Antibody variants against a Bacillus DUF3892 domain-containing protein

Target: MEVEYLVGVQKNAFGEIMNFQTSSGRIISYRKAVQEIEDGLLSGYDLIPSHQSLPRIHAINMDNGLMNELPPF

Starting heavy and light chains, each numbered sequentially: VH: EVQLVESGGGLVQPGRSLRLSCAASGFTFSDARMHWVRQAPGKGLEWVSGINRKGSKIDYADSVKGRFTISRDNAKNSLYLQMNSLRAEDTALYYCAKTGWILGGRPRYEDYWGQGTLVTVSS VL: DIQMTQSPSSLSASVGDRVTITCRASQSVGHRFNWFQHKPGKAPKLLIYGVSYLDSGVPSRFSGSGSGTDFTLTISSLQPEDFATYYCQQRPNSVPWTFGQGTKLEIK

The predicted pose of the binder on its target:
Amino acid sequence: MEVEYLVGVQKNAFGEIMNFQTSSGRIISYRKAVQEIEDGLLSGYDLIPSHQSLPRIHAINMDNGLMNELPPF
Amino acid sequence: EVQLVESGGGLVQPGRSLRLSCAASGFTFSDARMHWVRQAPGKGLEWVSGINRKGSKIDYADSVKGRFTISRDNAKNSLYLQMNSLRAEDTALYYCAKTGWILGGRPRYEDYWGQGTLVTVSS
Amino acid sequence: DIQMTQSPSSLSASVGDRVTITCRASQSVGHRFNWFQHKPGKAPKLLIYGVSYLDSGVPSRFSGSGSGTDFTLTISSLQPEDFATYYCQQRPNSVPWTFGQGTKLEIK
């Protein structure tokens, strides 16, 4: 089974990531992306805790791992 | 209140089979990735197997691969471990566990363990 | 596969001591790194998740630090209830978990 990746971001007016685009073309919310990473459906990502709030997503294979560097859509 | 209750342990001879069950309550079982972890007498914790929410992604420790089968029934809030071709080194206390993010409602990191069910494999 | 090696394997200490337990991963594990406490006859108990975040109800004398391959659990002033075996654990974004071999903390 092929593992999916995050390939694009959609941000709100404050620069916060709201949605991702997956390698298969799905558009999923930030919360859904965290759930799919936790569930093993999106591989290659770290989840960094933040005081009982939604964790930050970082790419394991990138120097800084920042998801906001993905192409906008 | 969250509960994980393991059952099905016992004394069996080498080469025989045993099926462990874990009954879950107090959380949304169908949203959780679930795991079996064991501890042999005098040894540390050893992860045995894990299964994602829908059962589409399953992994096993090398020591049990091909002999053990993890499964889940989300309608019954239950996790299972079918243990075939049991060996003396499979003797352990077997825990059902969940550790990770729960995203329904307010996101939080949660850790749930049962008290374990003892499996003894000896002649 | 990632191997997790704890040091020391066992440790004797007195109530009130500062205790440090280390864990080395064979490759970088990111932030999905946890510490567990395990007492005989009880289920394992999460102490710290995400390298340094205390689980709910865990006393503030426990702290975690580290990055990359090297991680540390510290107990600033050992209490009688802290005598247990401590395990480091990593979980990649796939399903497998890996535990360290454990550190048994005994009363001196």

All structures and outcomes here were predicted, and none came from binding measurements.

1. Heavy-chain proline 107 went to methionine and light-chain arginine 32 to phenylalanine. The proline had rested on target Leu54, while the arginine grazed target Tyr45, Asp46 and Ile60. The mutant was far inferior by the score. No reliable pose emerged to explain why.

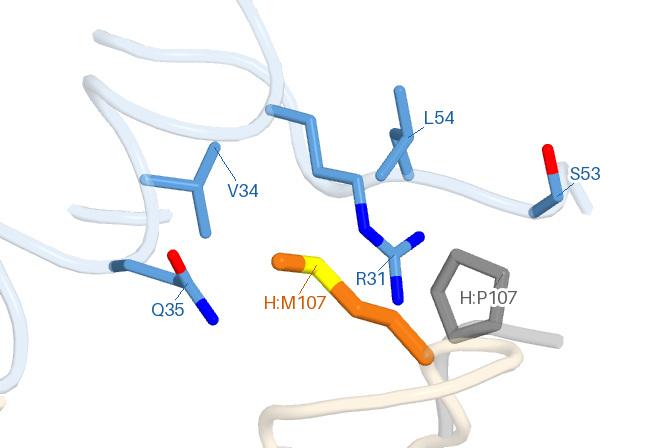
Heavy-chain proline 107 to methionine near target Arg31 and Leu54, with the old side chain gray, the new orange and target residues blue. The close-ups each come from a single predicted structure, whose polar contacts are dashed; only those that persist from model to model count as bonds in the text.

2. Light-chain glycine 50, which had no lasting contact, was changed to tyrosine. The modelled interaction got weaker. Tyr50 lay against target Leu47, Ile48 and Pro49 and hydrogen-bonded to the Leu47 backbone, but heavy-chain Arg53 lost its backbone bond to target Asp39. The added bulk may have disturbed the fit elsewhere.

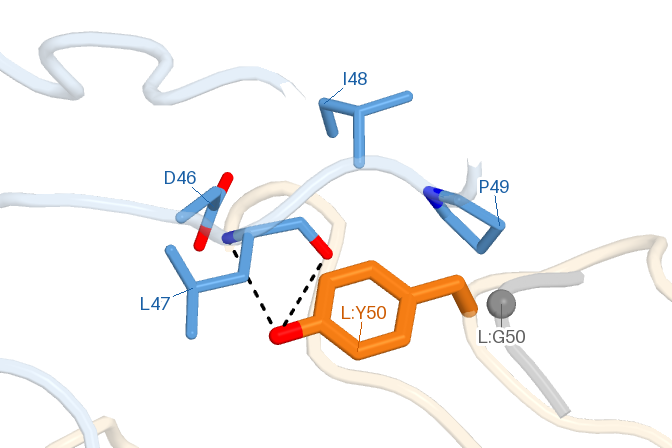
Light-chain glycine 50 to tyrosine, beside target Leu47, Ile48 and Pro49.

3. Light-chain tyrosine 49, a framework residue against target Pro49, went to leucine. The modelled interaction strengthened, making this the running best. Leu49 kept that contact, while heavy-chain Arg53 gained a salt bridge to target Glu38 and escaped the like charge of target Lys32. The smaller side chain perhaps let the antibody settle more favorably.

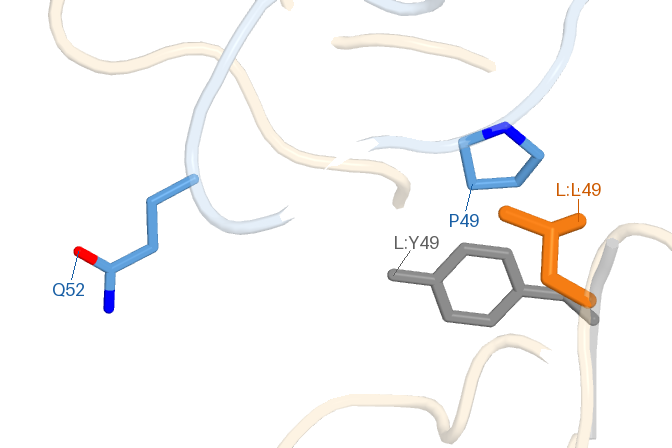
Light-chain tyrosine 49 to leucine, near target Pro49 and Gln52.

4. Heavy-chain glycine 105, which brushed target Arg31, went to glutamine. The score was essentially unchanged, and glycine stayed. Gln105 found no stable partner, although neighboring heavy-chain Gly104 gained a backbone hydrogen bond to target Arg31.

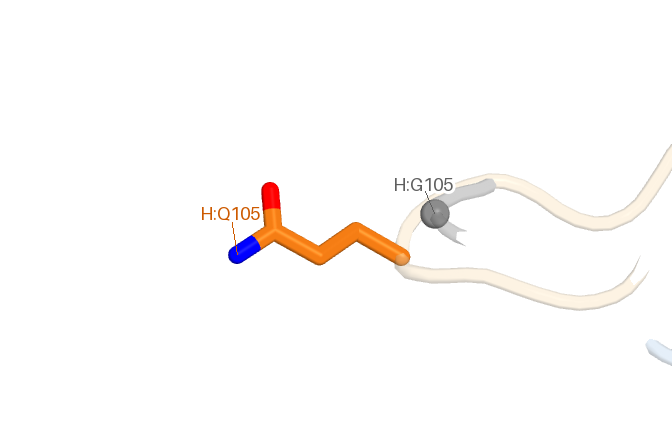
Heavy-chain glycine 105 to glutamine, with no target residue close enough to draw.

5. This mutant changed heavy-chain leucine 103 to isoleucine and light-chain leucine 49 to valine. The former had contacted target Arg31 and Gln35, its backbone bonding to Arg31; the latter had met target Pro49. The pair proved inferior by the score. Ile103 kept the packing without the bond, and the shorter Val49 hardly reached the proline; either loss could have mattered.

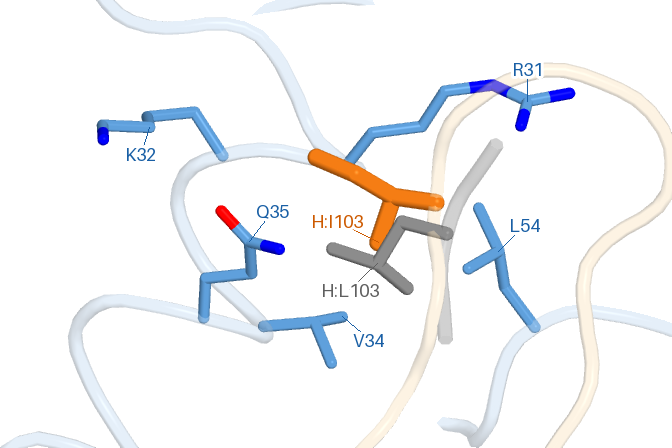
Heavy-chain leucine 103 to isoleucine, near target Arg31 and Gln35.

6. Light-chain glycine 50 went to asparagine and light-chain tyrosine 53 to isoleucine. The glycine had skimmed target Pro49; the tyrosine had covered target Pro49, Ser50 and His51, hydrogen-bonding to the Ser50 backbone. The modelled interaction became much weaker. Asn50 bonded to the target Leu47 backbone, but Ile53, lacking the ring and hydroxyl, retained only Pro49. Heavy-chain Arg53 also lost its bridge to target Glu38, another possible cost.

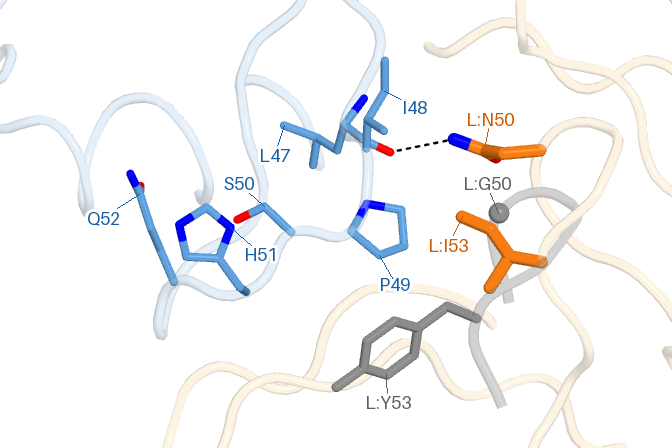
Light-chain tyrosine 53 to isoleucine and glycine 50 to asparagine, along target Leu47 to Gln52.

7. Heavy-chain arginine 106, hydrogen-bonded to target Gln52, went to lysine, and heavy-chain proline 107, against target Ser53 and Leu54, to histidine. The mutant scored about level with the running best and was not kept. Lys106 lost its contact while His107 preserved the packing, suggesting the Gln52 bond was dispensable.

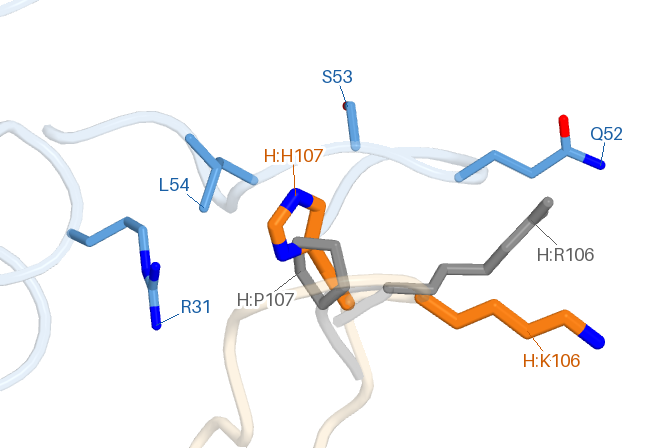
Heavy-chain proline 107 to histidine and arginine 106 to lysine, near target Gln52, Ser53 and Leu54.

8. Heavy-chain tryptophan 101 went to tyrosine and light-chain serine 94 to glycine. The tryptophan had contacted target Val34, Glu38, Pro49 and Pro55, its backbone bonding to Glu38; the serine had no consistent partner. Superior by the score, this became the running best. Tyr101 gave up Pro49 but added a backbone bond to target Gln35, and Gly94 bonded backbone to backbone with target Glu38. Both changes may have allowed a closer approach.

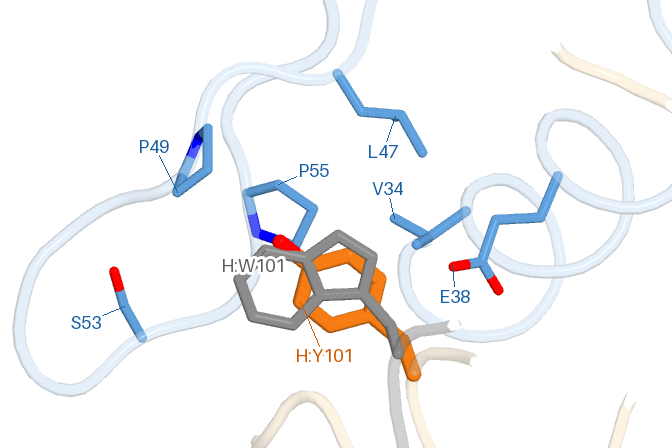
Heavy-chain tryptophan 101 to tyrosine, among target Val34, Glu38, Pro49 and Pro55.

9. Heavy-chain arginine 33, against target Glu38, went to histidine, and light-chain leucine 49, against target Pro49, to proline. The result was far inferior by the score, with no trustworthy pose. Losing positive charge beside an acidic patch or distorting the framework were both plausible causes.

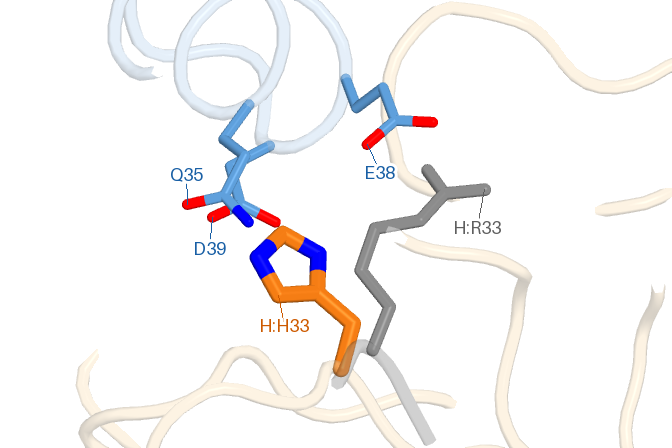
Heavy-chain arginine 33 to histidine, overlaid on the earlier pose near target Glu38 and Asp39.

10. The changes were heavy-chain aspartate 31 to serine and heavy-chain leucine 103 to aspartate. The old aspartate had grazed target Gln35, while the leucine held target Arg31 and Gln35. The modelled interaction weakened greatly. The pose shifted and neither new residue kept a contact, perhaps partly because a short, charged side chain could not replace leucine's packing.

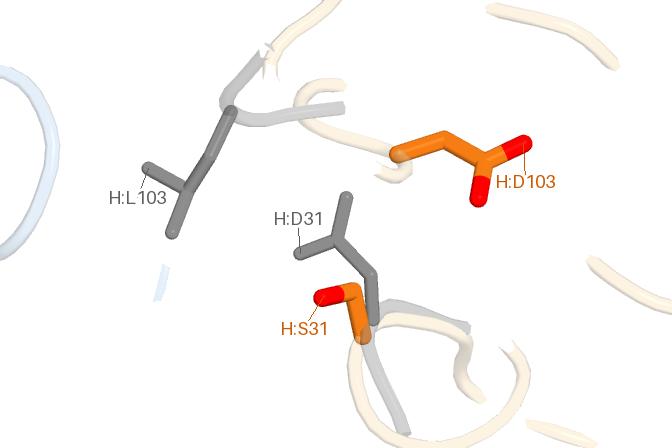
Heavy-chain leucine 103 to aspartate and aspartate 31 to serine, with the old binder overlaid on the new pose and no target residue within drawing range.

11. Light-chain glycine 94, backbone-bonded to target Glu38, went to arginine. This was inferior by the score. Arg94 lost the bond and merely brushed target Gly40, and light-chain His31 lost its backbone bond to target Asp46. Glycine's small size or flexibility probably suited this approach.

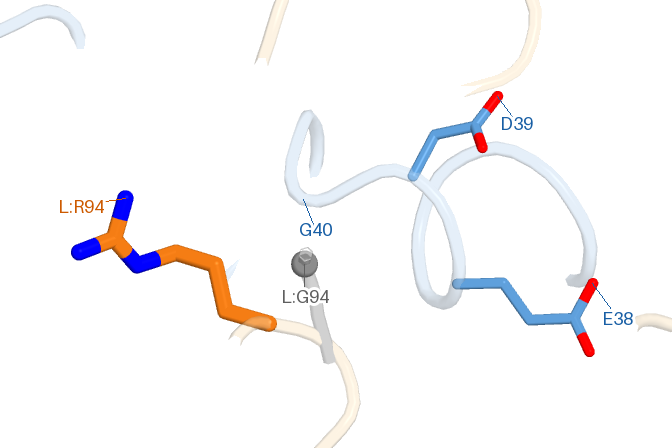
Light-chain glycine 94 to arginine, near target Glu38, Asp39 and Gly40.

12. Heavy-chain lysine 57, against target Leu41, went to valine, and light-chain leucine 49, against target Pro49, back to tyrosine. A much weaker modelled interaction followed. Val57 scarcely reached the target; Tyr49 retained Pro49, but heavy-chain Tyr101 lost its bond to target Gln35. The reversion may have contributed, given mutant 3.

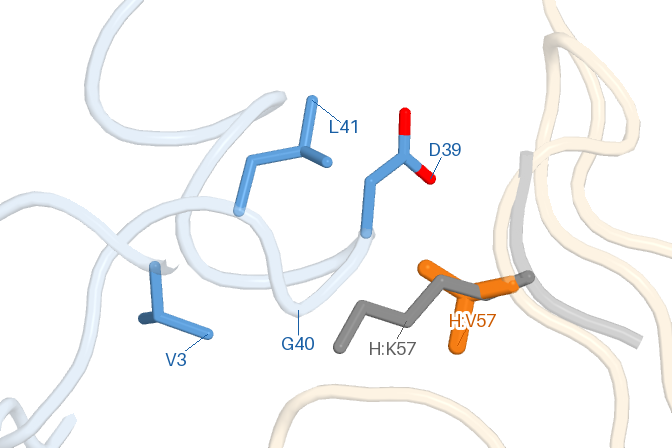
Heavy-chain lysine 57 to valine, near target Asp39, Gly40 and Leu41.

13. Heavy-chain tyrosine 109, lightly touching target Glu38, went to leucine, and light-chain leucine 49, against target Pro49, again to tyrosine. By the score, the mutant was far inferior. Its pose was too uncertain to implicate either change.

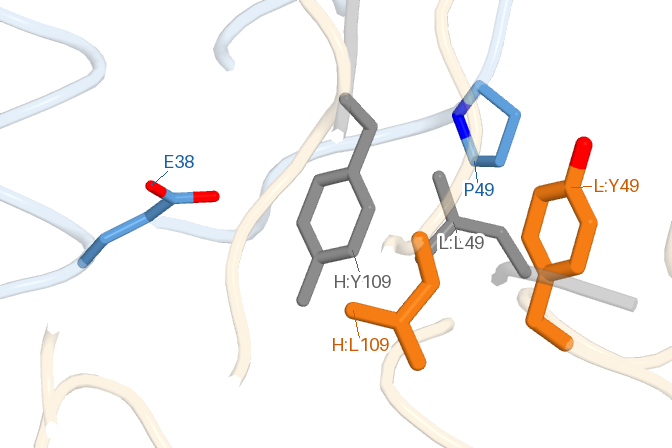
Light-chain leucine 49 to tyrosine and heavy-chain tyrosine 109 to leucine, with target Glu38 and Pro49.

14. Heavy-chain isoleucine 102, which skimmed target Arg31 and Gln35, went to proline. The modelled interaction stayed about the same, and the running best stood. Pro102 remained peripheral, though heavy-chain Leu103 reached target Lys32 and heavy-chain Gly104 bonded through its backbone to target Arg31.

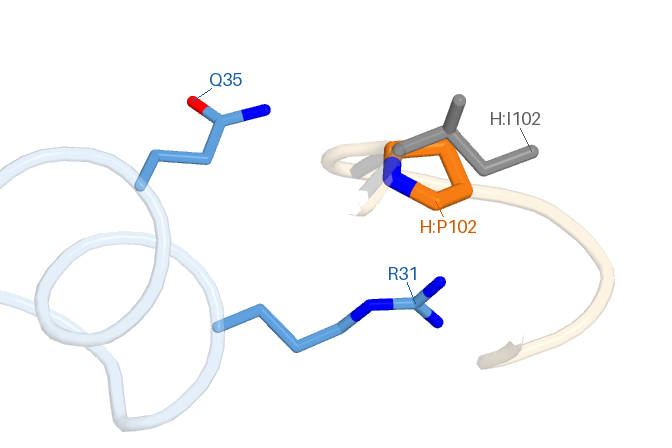
Heavy-chain isoleucine 102 to proline, beside target Arg31 and Gln35.

15. Heavy-chain proline 107 and light-chain asparagine 93 each went to aspartate. The proline had contacted target Arg31, Ser53 and Leu54; the asparagine had touched target Ile37 and hydrogen-bonded to the target Tyr45 backbone. The modelled interaction weakened. Asp107 formed a salt bridge with target Arg31, but heavy-chain Leu103 and Gly105 lost their backbone bonds to it. Asp93, lacking the amide donor, lost its bond too. These losses likely outweighed the bridge.

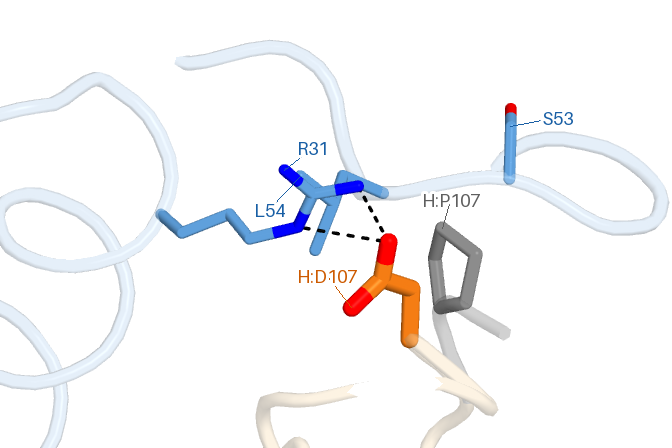
Heavy-chain proline 107 to aspartate, near target Arg31, Ser53 and Leu54.

16. Heavy-chain isoleucine 102 to proline was paired with heavy-chain glycine 104 to glutamate. Both old residues had brushed target Arg31, the isoleucine also Gln35. The modelled interaction grew stronger, giving a new running best. Pro102 and Glu104 each bonded through the backbone to target Arg31. Since proline alone had been neutral, glutamate apparently made the difference in this pairing, perhaps through loop shape or charge attraction, although no salt bridge appeared.

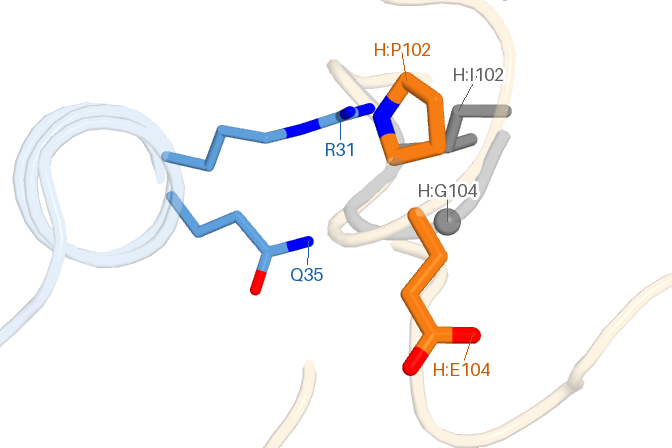
Heavy-chain isoleucine 102 to proline and glycine 104 to glutamate, beside target Arg31 and Gln35.

17. Light-chain glycine 30, grazing target Asp46, went to glutamine, and light-chain glycine 94, bonded to target Glu38, to lysine. The mutant came out far inferior by the score. Gln30 added no firm contact, while Lys94 lost the backbone bond and light-chain His31 lost its own to target Asp46. The echo of mutant 11 suggested long side chains fit poorly at 94.

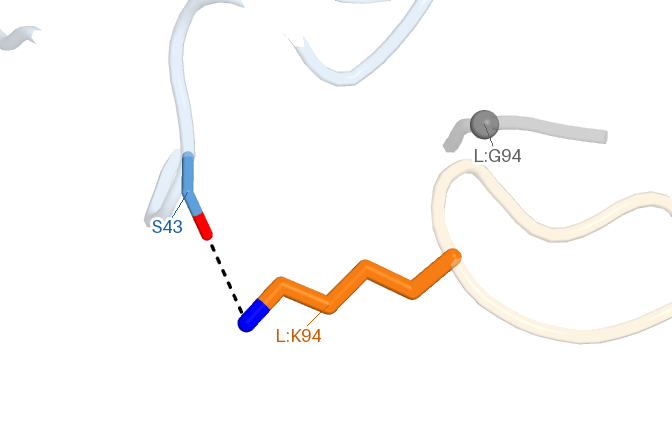
Light-chain glycine 94 to lysine near target Ser43, with the old binder overlaid on the new pose.

18. Heavy-chain asparagine 52, against target Asp39, went to phenylalanine, and light-chain glycine 50, skimming target Pro49, to threonine. The modelled interaction was weaker. Both new residues packed against those same partners, but heavy-chain Asp31, Arg33 and Arg53 lost contacts with target Gln35, Glu38 and Asp39, respectively. Extra bulk may have displaced this polar network.

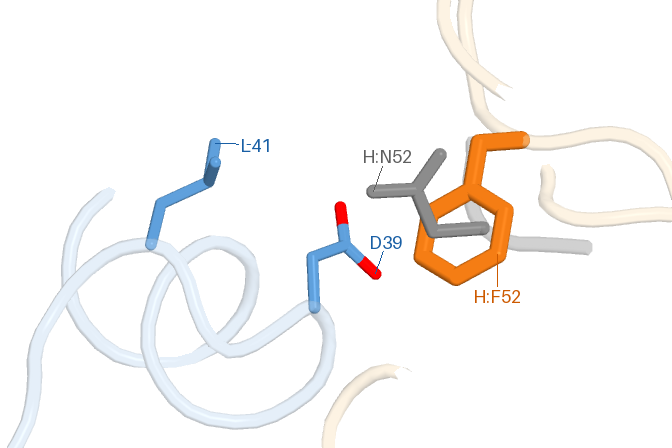
Heavy-chain asparagine 52 to phenylalanine, near target Asp39 and Leu41.

Mutant 16 was the overall best, far superior to the start by the score and with a confidently predicted interface. It carried light-chain Leu49 and Gly94 and heavy-chain Tyr101, Pro102 and Glu104.

Final sequences: VH: EVQLVESGGGLVQPGRSLRLSCAASGFTFSDARMHWVRQAPGKGLEWVSGINRKGSKIDYADSVKGRFTISRDNAKNSLYLQMNSLRAEDTALYYCAKTGYPLEGRPRYEDYWGQGTLVTVSS VL: DIQMTQSPSSLSASVGDRVTITCRASQSVGHRFNWFQHKPGKAPKLLILGVSYLDSGVPSRFSGSGSGTDFTLTISSLQPEDFATYYCQQRPNGVPWTFGQGTKLEIK

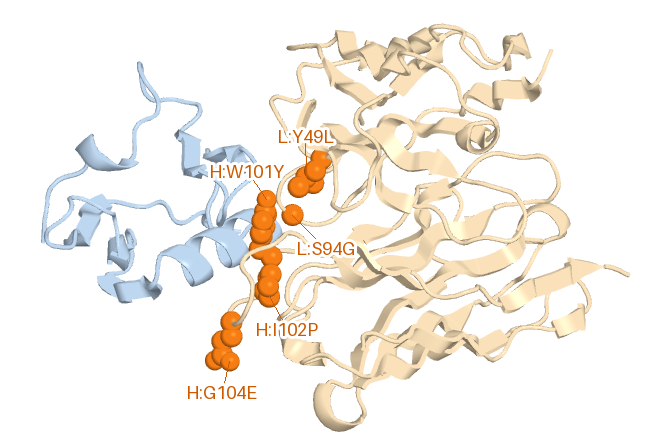
The final complex, target pale blue and binder pale orange, with changed side chains as orange spheres.

The predictions favored meeting target Glu38 and Asp39 with positive heavy-chain Arg33 and Arg53, and target Arg31 with backbone hydrogen bonds from heavy-chain residues 102 to 105. Packing came from aromatic heavy-chain Tyr101 on target Val34 and Pro55, hydrophobic heavy-chain Leu103 on target Arg31 and Gln35, and light-chain Leu49 and Tyr53 on target Pro49. Light-chain His31 and Arg32 supplied polar partners for target Asp46, and light-chain Asn93 an amide for the target Tyr45 backbone.

The predictions also favored keeping glycine at light-chain 50 and 94 and avoiding a return to tyrosine at light-chain 49. Aspartate at heavy-chain 103 or 107 or light-chain 93 looked unpromising, though each was tried only with another change. New side-chain contacts generally failed to pay when existing backbone hydrogen bonds were lost.